# Mutating an antibody Fv against a RelE/ParE family toxin

The target was a type II toxin-antitoxin system toxin of the RelE/ParE family from a Rubrobacteraceae bacterium, possibly a single domain of the full protein.

Target sequence: MGTSSPKRRLFVNRAGVESLLELPKNIQRQALRKMGTVEAAPESAGYPLRKPLQGFRGIHSGRYRIIWRLLTLAEGEVAAEVVYVGIRSEGAQRDAYAELQKHFNALDL

Starting antibody Fv: VH: EVQLQESGPSLVKPSQTLSLTCSVTGDSVDSGDWSWIRKFPGNKLEYMGYIESYGGEYYHPSLKSRISITRDTSKNQYYLQLNSVTTEDTATYYCASDFLDVWGAGTTVTVSS VL: DIVLTQSPATLSVTPGDSVSLSCRASQSIDNELHWYQQKSHESPRLLIKYANQLESGIPSRFSGSGSGTDFTLSINSVETEDFGMYFCQQEFDDPFTFGGGTKLEIK

Structure prediction before any mutation:
């Protein structure tokens, strides 16, 4: 997928794509625009997350969050790997951070 | 049940820093998400910003260069700091939980020489 | 910024009347519209979230409707405890904004 676009600094992994596609279409477009901000400065955009989500960064778009971590590409260039896009909701039910934590814990054991 | 109470000065001089405290009971400040809202004379409300338990933050763009929201887990409090105030910052300041379902009582701050 | 315009600014009614309060957004905000009540000398109270979801503990005489740009808060048979200010609020996009409010007062 990035075969013709050198210097791409943002990728969306499978979980990121799946979570994005579950959102309403207008929210998908809004999130894609905000990903431009992330791509421009993956290591400094948004805010670092605290434990238990240390190592991820987030940025908001209204009530929605785009969550990524940093990748080191060939030749040392840094890119964003978007791992989740979701809503912040009251409580943990369907909350973007809670959903990411469930996925992260399931992969660890 | 969660309860919130603002405290701080009622009068601040222009160019000074406004510092307010929100005391939280019934929940841990470290595990919650916390907001500051203000109401100007004339009943206009402004969402100033919030901080999240997971580290996220939001500040109103017009305030971004001079606002800070922080927390202190040992005191179970969170804070508003607004630098370089002018008379236009005269308002009633509220702390509130995220999604604005629990509010403090409000504290009125006048910015005047 | 998304501007929320509430009308009317003041609505004078007799207890028992049914009323509708309007909130118009300057662009579509889907259903991301919330309603608050603020009585004299009290903090705001959340009434309706997501345009039409009644908050727990709020009387069923309150209801919300609308989507996109036009939203309505309805009060069926106003009670004396309902007088005060009503605000709409959006969190669809930054910055989060409130409407200018509608004052519901006794005729």
């Amino acid at each position: 997928m990035g075969t013709s676009s050198p210097k791409r600094r943002l990728f969306v992994n499978r979980a990121g794509v799946e979570s994005l596609l579950e959102l309403p279409k207008n929210i998908q477009r809004q999130a894609l625009r905000k990903m431009g901000t992330v791509e421009a400065a993956p290591e400094s955009a948004g805010y670092p997350l605290r434990k238990p989500l240390q190592g991820f960064r987030g940025i908001h778009s209204g009530r929605y969050r785009i969550i990524w971590r940093l990748l080191t590409l060939a030749e040392g260039e840094v890119a964003a790997e978007v791992v989740y896009v979701g809503i912040r909701s009251e409580g943990a039910q369907r909350d973007a951070y809670a959903e990411l934590q469930k996925h992260f814990n399931a992969l660890d054991l | 049940e969660v309860q919130l109470q603002e405290s701080g000065p009622s009068l601040v001089k222009p160019s000074q820093t406004l510092s307010l405290t929100c005391s939280v009971t019934g929940d841990s400040v470290d595990s919650g998400d916390w907001s500051w809202i203000r109401k100007f004379p004339g009943n206009k409300l402004e969402y100033m910003g919030y901080i999240e338990s997971y580290g996220g933050e939001y500040y109103h763009p017009s305030l971004k260069s001079r606002i800070s929201i922080t927390r202190d887990t040992s005191k179970n409090q969170y804070y508003l700091q607004l630098n370089s105030v002018t008379t236009e910052d005269t308002a009633t300041y509220y702390c509130a939980s995220d999604f604005l379902d629990v509010w403090g009582a409000g504290t009125t701050v006048t910015v005047s020489s | 910024d998304i501007v929320l315009t509430q009308s009317p600014a003041t609505l004078s009614v007799t207890p028992g009347d049914s009323v509708s309060l309007s909130c118009r957004a300057s662009q579509s905000i889907d259903n991301e519209l919330h309603w608050y009540q603020q009585k004299s000398h009290e903090s705001p109270r959340l009434l309706i979230k997501y345009a039409n979801q009644l908050e727990s503990g709020i009387p069923s005489r309150f209801s919300g409707s609308g989507s996109g740009t036009d939203f309505t808060l309805s009060i069926n048979s106003v009670e004396t405890e309902d007088f005060g200010m009503y605000f709409c609020q959006q969190e669809f996009d930054d910055p989060f904004t409130f409407g200018g409010g509608t004052k519901l007062e006794i005729k």

The site on the target spanned helix residues (including N26, Q30 and Y97), strand residues (including H60 and R65) and loops carrying R50, R63, R88 and E90. Numbering runs sequentially along each chain rather than by an antibody scheme, and binder residues are marked VH or VL.

All structures and effects here came from a prediction model and may not reflect real binding. Each design was made from, and compared with, the best so far, called the parent.

## 1. VL K49H

VL K49, a framework residue, formed a salt bridge with target E90. Once VL K49H was introduced, the Fv became a weaker binder in the prediction.

The model could not place the variant with confidence. Histidine is shorter than lysine and mostly uncharged, so it probably could not maintain the ion pair.

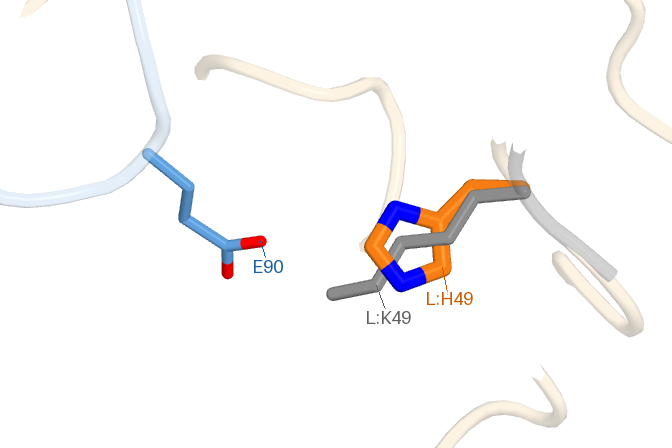
VL K49H near target E90, with the variant laid onto the parent's pose and the old side chain gray, the new one orange and the target blue. Throughout, dashed lines are the polar contacts of just the one model drawn; a bond that most other predictions lack is treated as absent in the text.

## 2. VH G56A

VH G56 in CDR-H2 grazed target Y47 and Y97. Alanine here gave a worse predicted binder.

No reliable pose emerged. The loop may need glycine's backbone freedom, or even a methyl group may be awkward beside these rings.

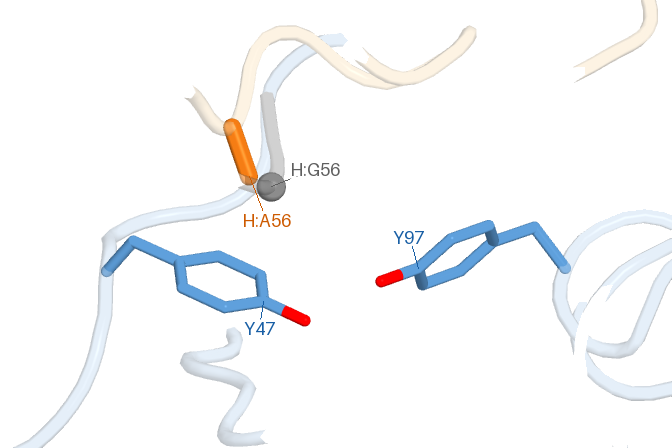
VH G56A with target Y47 and Y97.

## 3. VL E91D

VL E91 in CDR-L3 was salt-bridged to target R63. VL E91D was evaluated for its effect on binding, and the computed call was neutral.

Aspartate kept the bridge, packed against R63 and shared a backbone hydrogen bond with it. VH E57 gained a backbone hydrogen bond to target H60, while VL Y50 stopped packing against R63. Either acid apparently served, and the parent kept its glutamate.

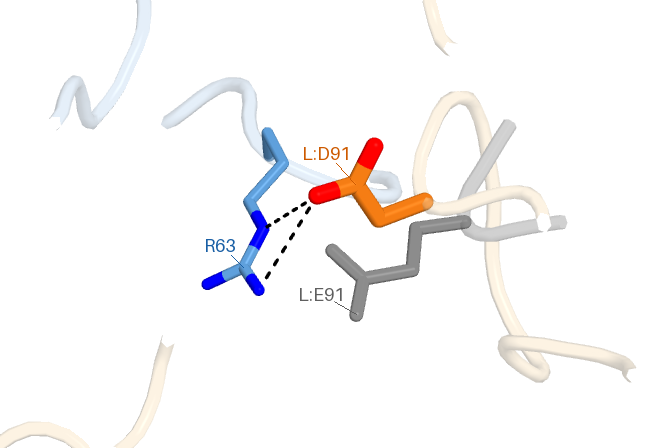
VL E91D with target R63.

## 4. VL F96G

VL F96 in CDR-L3 rested against target G62. VL F96G made predicted binding weaker.

The complex could not be modelled confidently. A target glycine leaves backbone exposed for a ring to cover, and removing the ring probably left a gap and loosened the binder loop.

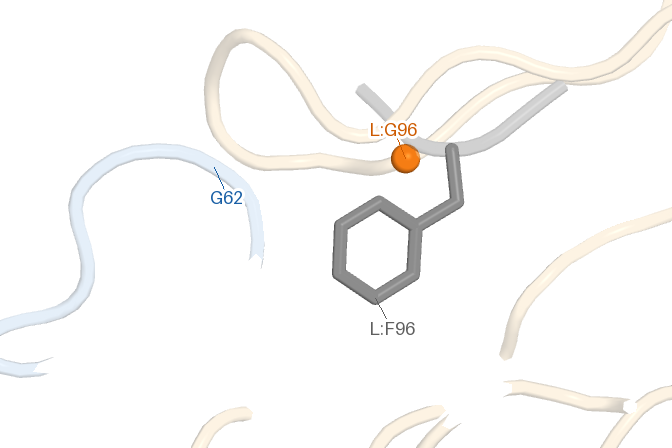
VL F96G with target G62.

## 5. VH G55T

VH G55 in CDR-H2 lightly touched target Y47, P48 and R50. Binding was evaluated for VH G55T, which hurt it in the model.

The variant had no dependable pose. Threonine branches close to the backbone and may fit poorly in a glycine turn so near the target. The starting Fv remained the parent.

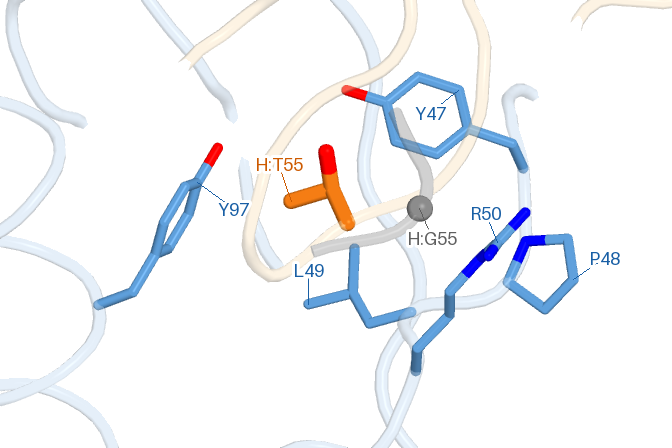
VH G55T with target Y47, P48, L49, R50 and Y97.

## 6. VH D101N

VH D101 in CDR-H3 sat close to the like charge of target E90. Predicted binding strength for the VH D101N variant seemed higher than for the parent.

Asparagine only brushed E90. Some contacts disappeared: VH Y54 with target Q101, VH F99 with target R88, and VL Y50 with target R63. The benefit therefore probably came from removing repulsion while keeping the side chain's shape. This design became the parent.

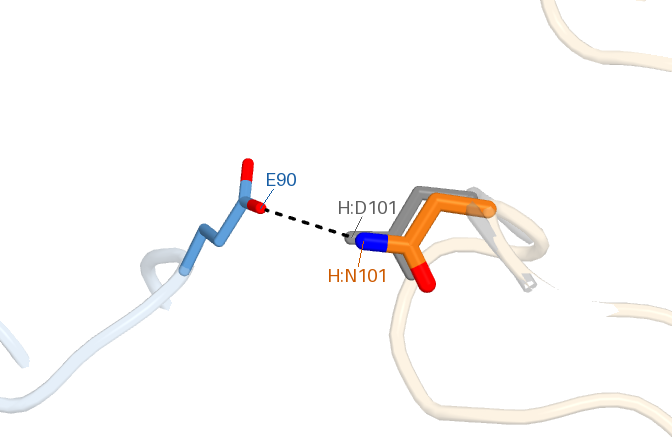
VH D101N with target E90.

## 7. VH E52V, VH F99P and VH N101Q

VH E52 in CDR-H2 bridged to target R65 and R88 and hydrogen-bonded to target Y97. In CDR-H3, VH F99 lay against target R63 and E90, and VH N101 grazed E90. With all three mutations introduced, the Fv was predicted to bind more weakly.

The pose shifted. Valine packed against target Y47 and R65 without any charge pairing, proline hardly reached R63, and glutamine made no lasting contact. VH D33 gained a bridge to R65, but VH Y50 lost its hydrogen bond there. Losing the acid and the ring were both plausible costs, though neither was isolated.

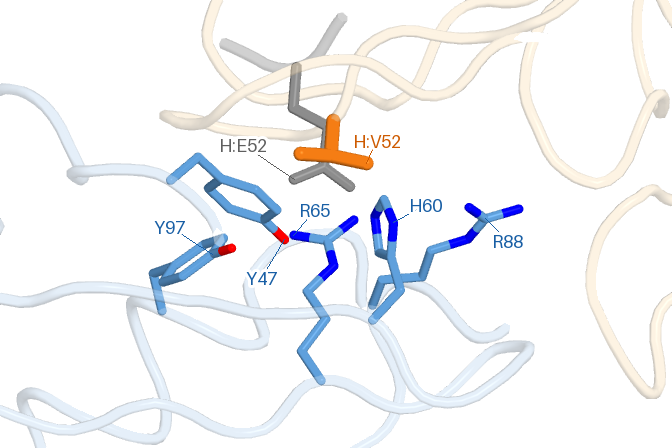
VH E52V with target Y47, H60, R65, R88 and Y97.

## 8. VH S53W

VH S53 in CDR-H2 made a backbone hydrogen bond with target R50. Tryptophan gave a worse binder in the calculation.

No convincing pose was found. A backbone bond requires close approach, which the bulky indole may have prevented.

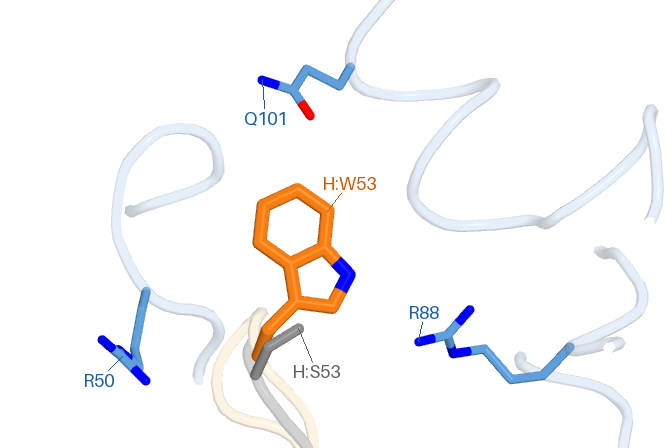
VH S53W with target R50, R88 and Q101.

## 9. VH S53E, VL F92Y and VL D93G

VH S53 had its backbone bond to target R50. In CDR-L3, VL F92 packed against target N26, I27 and Q30, while VL D93 skimmed target Q30 and G62. The combination was evaluated, and the predicted effect on binding was unfavorable.

Glutamate kept the backbone bond but formed no salt bridge with R50. Tyrosine hydrogen-bonded to N26 and stayed against I27, and glycine grazed G62. Elsewhere, VH E52 lost its bridge to target R88, and VH E57 and VH Y58 lost their packing against target Y47 and H60, respectively. This loosening of CDR-H2 may explain the result, but no single mutation could be blamed.

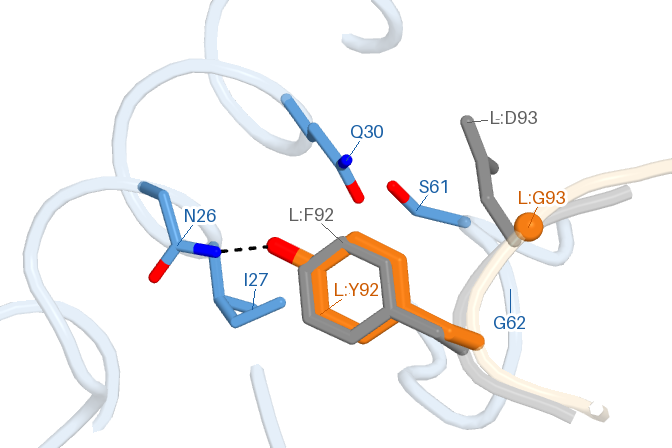
VL F92Y and VL D93G with target N26, I27, Q30, S61 and G62.

## 10. VH D98E

VH D98 in CDR-H3 had no persistent contact with the target. VH D98E made predicted binding much stronger.

Glutamate formed salt bridges with target R65 and R88. The VH Y54, VH F99 and VL Y50 contacts lost in design 6 also returned. Since the charge was unchanged, the likely reason was reach: an extra methylene brought the carboxylate to the arginines. This design became the parent.

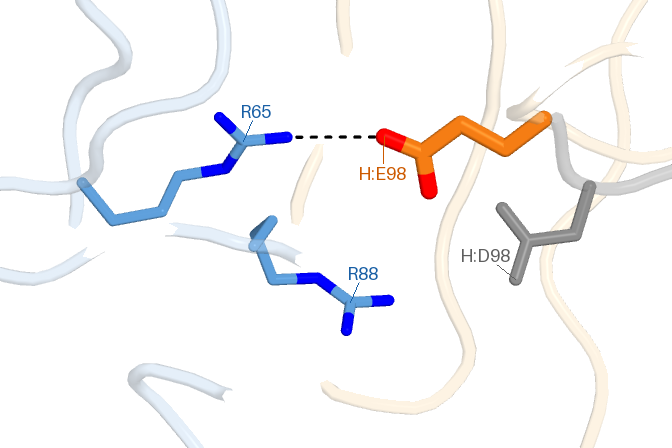
VH D98E with target R65 and R88.

## 11. VH Y50L, VH Y54H and VL E32L

In CDR-H2, VH Y50 hydrogen-bonded to target R65. VH Y54 shared a backbone bond with target R50, packed against target P52, L53 and Y97, and hydrogen-bonded to target Q101. VL E32 in CDR-L1 grazed target R63 and Y64. Together, these mutations helped binding in the model.

Histidine retained the backbone bond and the packing against L53 and Y97. Both leucines made only light contact, VH L50 with target H60 and R65, and VL L32 with target I27, R63 and Y64. The gains lay elsewhere, including new salt bridges from VH E98 to R63 and from VL D94 to target K34, while VL Y50 let go of R63.

The mutations may have let neighboring acids settle better, though none could be credited alone. All three were carried into the new parent.

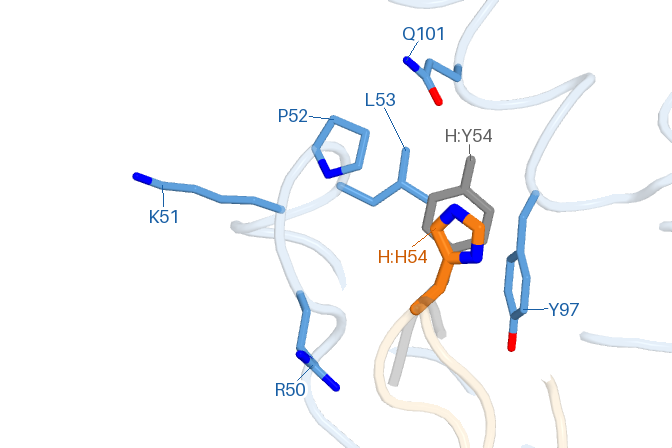
VH Y54H with target R50, K51, P52, L53, Y97 and Q101.

## 12. VH L50F

VH L50 lay at the edge of contact with target H60 and R65. Computed binding strength for the VH L50F variant seemed lower than for the parent.

Phenylalanine only grazed R65. VL Y50 regained target R63, but VH E98 lost its bridge to that arginine, and VL D94 and VL F96 lost packing against target S61 and H60, respectively. The R63 arrangement resembled that seen with tyrosine at VH 50, suggesting that a ring here hinders the pairing with VH E98.

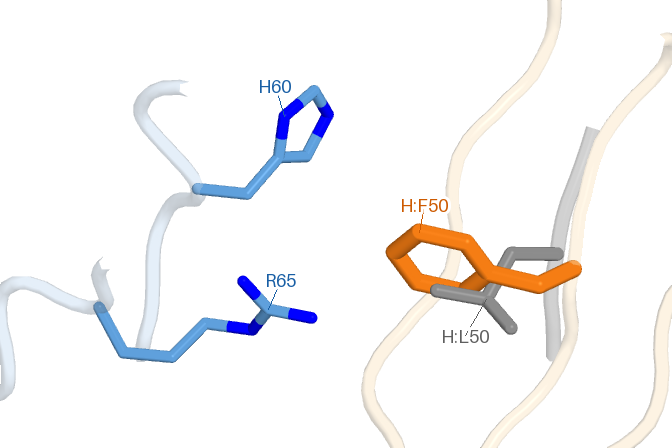
VH L50F with target H60 and R65.

## 13. VL L32I, VL E91F and VL F96V

VL L32 brushed target I27, R63 and Y64. VL E91 held R63 through a salt bridge, packing and a backbone bond, and VL F96 covered target H60 and G62. Once these mutations were introduced, the Fv became a far weaker predicted binder.

Isoleucine packed against Y64. Phenylalanine at VL 91 kept the backbone bond and packing but could not pair with the charge of R63, and valine scarcely reached H60. The lost acid and lost ring were both likely contributors, consistent with designs 3 and 4, but their shares could not be separated.

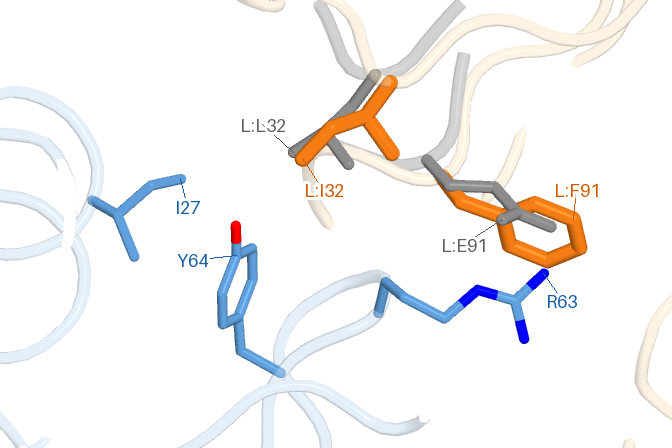
VL E91F and VL L32I with target I27, R63 and Y64.

## 14. VL D93Y

VL D93 packed against target Q30 in this parent. Tyrosine gave a worse predicted binder.

Despite its size, the ring made only slight contact with Q30. VL D30 also lost packing against target N26, and VL D94 against target H60. The compact aspartate may have helped seat the light-chain loops.

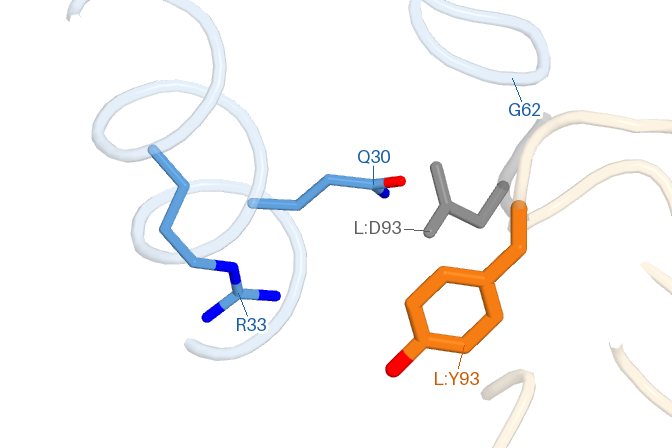
VL D93Y with target Q30, R33 and G62.

## 15. VH G56A

VH G56 now grazed target Y47, L49 and Y97. VH G56A was evaluated again in this background, and the computed call on binding was unfavorable.

This time a pose was obtained, with alanine making the same light contacts and VL F96 gaining packing against target R63. The contacts did not explain the decline, which may reflect a backbone preference for glycine.

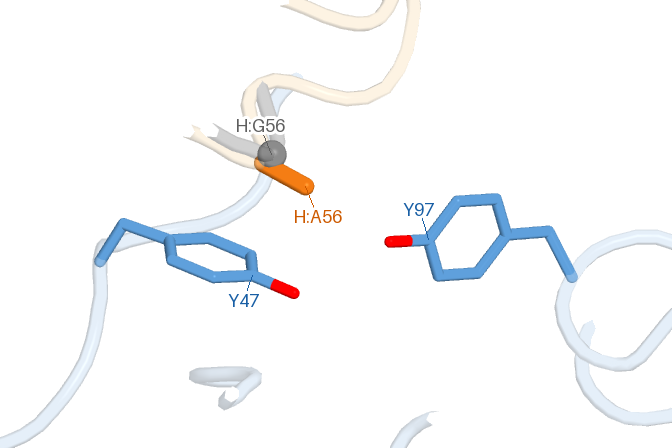
VH G56A with target Y47 and Y97.

## 16. VH G56E

The parent still had glycine at VH 56, lightly touching target Y47, L49 and Y97. VH G56E made predicted binding much weaker.

Glutamate packed against Y47 but found no salt bridge. On the other chain, VL D94 lost its contacts with target H60 and its packing against target S61. As with alanine, a side chain seemed to suit this turn poorly, and the larger, charged one may have disturbed the wider fit.

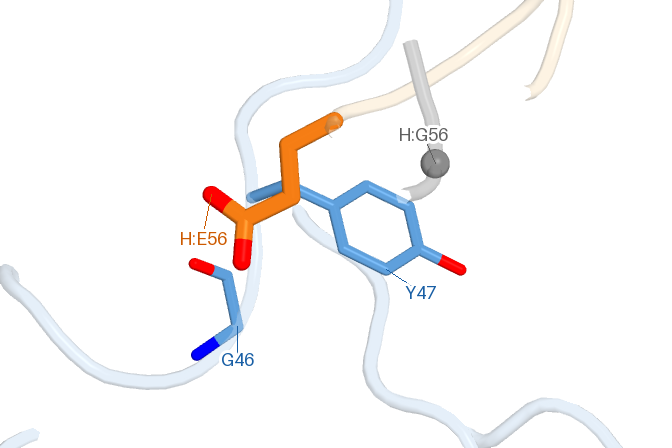
VH G56E with target G46 and Y47, with the parent laid onto the new pose.

## 17. VH D33E

VH D33 in CDR-H1 formed a salt bridge with target R88. Binding was evaluated for VH D33E, which hurt it severely in the model.

The longer acid paired with target R63 and R65 instead. VH E98 lost its bridges to R65 and R88 and ended up hydrogen-bonded to the backbone of target E90, near that residue's negative charge. VH F99 also lost its packing against R88. The extension that paid off at VH 98 apparently set neighboring acids competing here, and the mutation was not kept.

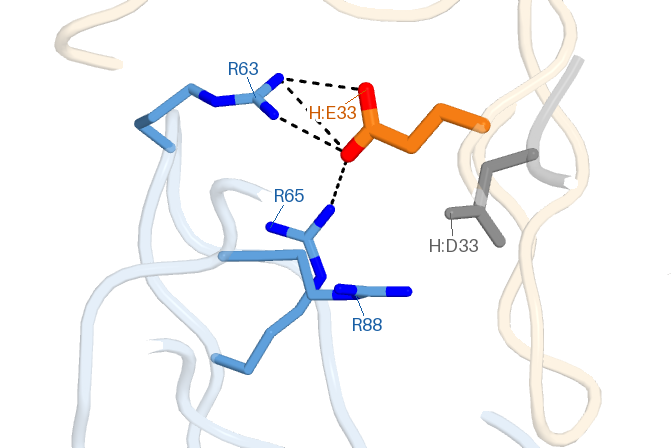
VH D33E with target R63, R65 and R88.

## The best design

Design 11 was the best overall, carrying VH Y50L, VH Y54H, VH D98E, VH D101N and VL E32L. It was predicted to bind far better than the starting Fv, with a confidently modelled interface.

Final sequence: VH: EVQLQESGPSLVKPSQTLSLTCSVTGDSVDSGDWSWIRKFPGNKLEYMGLIESHGGEYYHPSLKSRISITRDTSKNQYYLQLNSVTTEDTATYYCASEFLNVWGAGTTVTVSS VL: DIVLTQSPATLSVTPGDSVSLSCRASQSIDNLLHWYQQKSHESPRLLIKYANQLESGIPSRFSGSGSGTDFTLSINSVETEDFGMYFCQQEFDDPFTFGGGTKLEIK

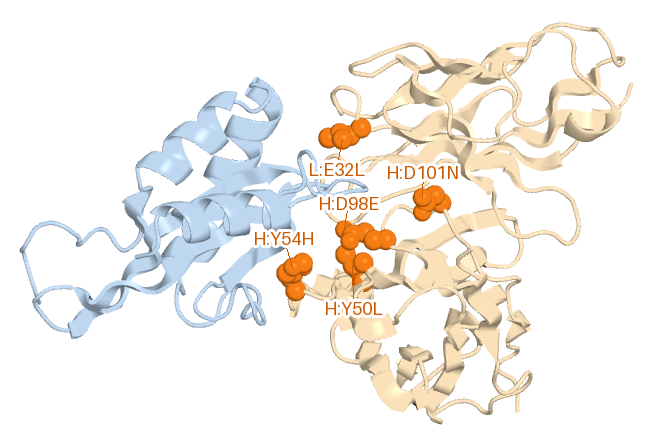
The final complex, with the target pale blue, the binder pale orange and side chains that differ from the start shown as orange spheres.

## What this target wants from a binder

The predictions favored acids of the proper length around target R63, R65 and R88. Glutamate at VH 98 reached that whole cluster, supported by aspartate at VH 33, glutamate at VH 52 and an acid at VL 91, where either length served in the starting Fv. At the margins, VH D30 paired with target R50 and VL D94 with target K34. Near target E90, the model preferred neutral asparagine at VH 101, hydrogen-bonded to it in the final complex, and lysine over histidine at VL 49.

Rings supplied much of the modelled packing: VH F99 against target R63 and the R88 to E90 loop, VL F96 over target H60 and G62, VL F92 against target N26 and I27, and VH H54 against target L53 and Y97. Smaller residues were favored nearby, with leucine at VH 50, serine at VH 53, aspartate at VL 93 and glycine at VH 55 and VH 56.

The predictions argued against adding bulk to the CDR-H2 turn, stripping the ring from VL 96, placing an acid beside target E90, and lengthening an acid into arginines that a neighbor already holds.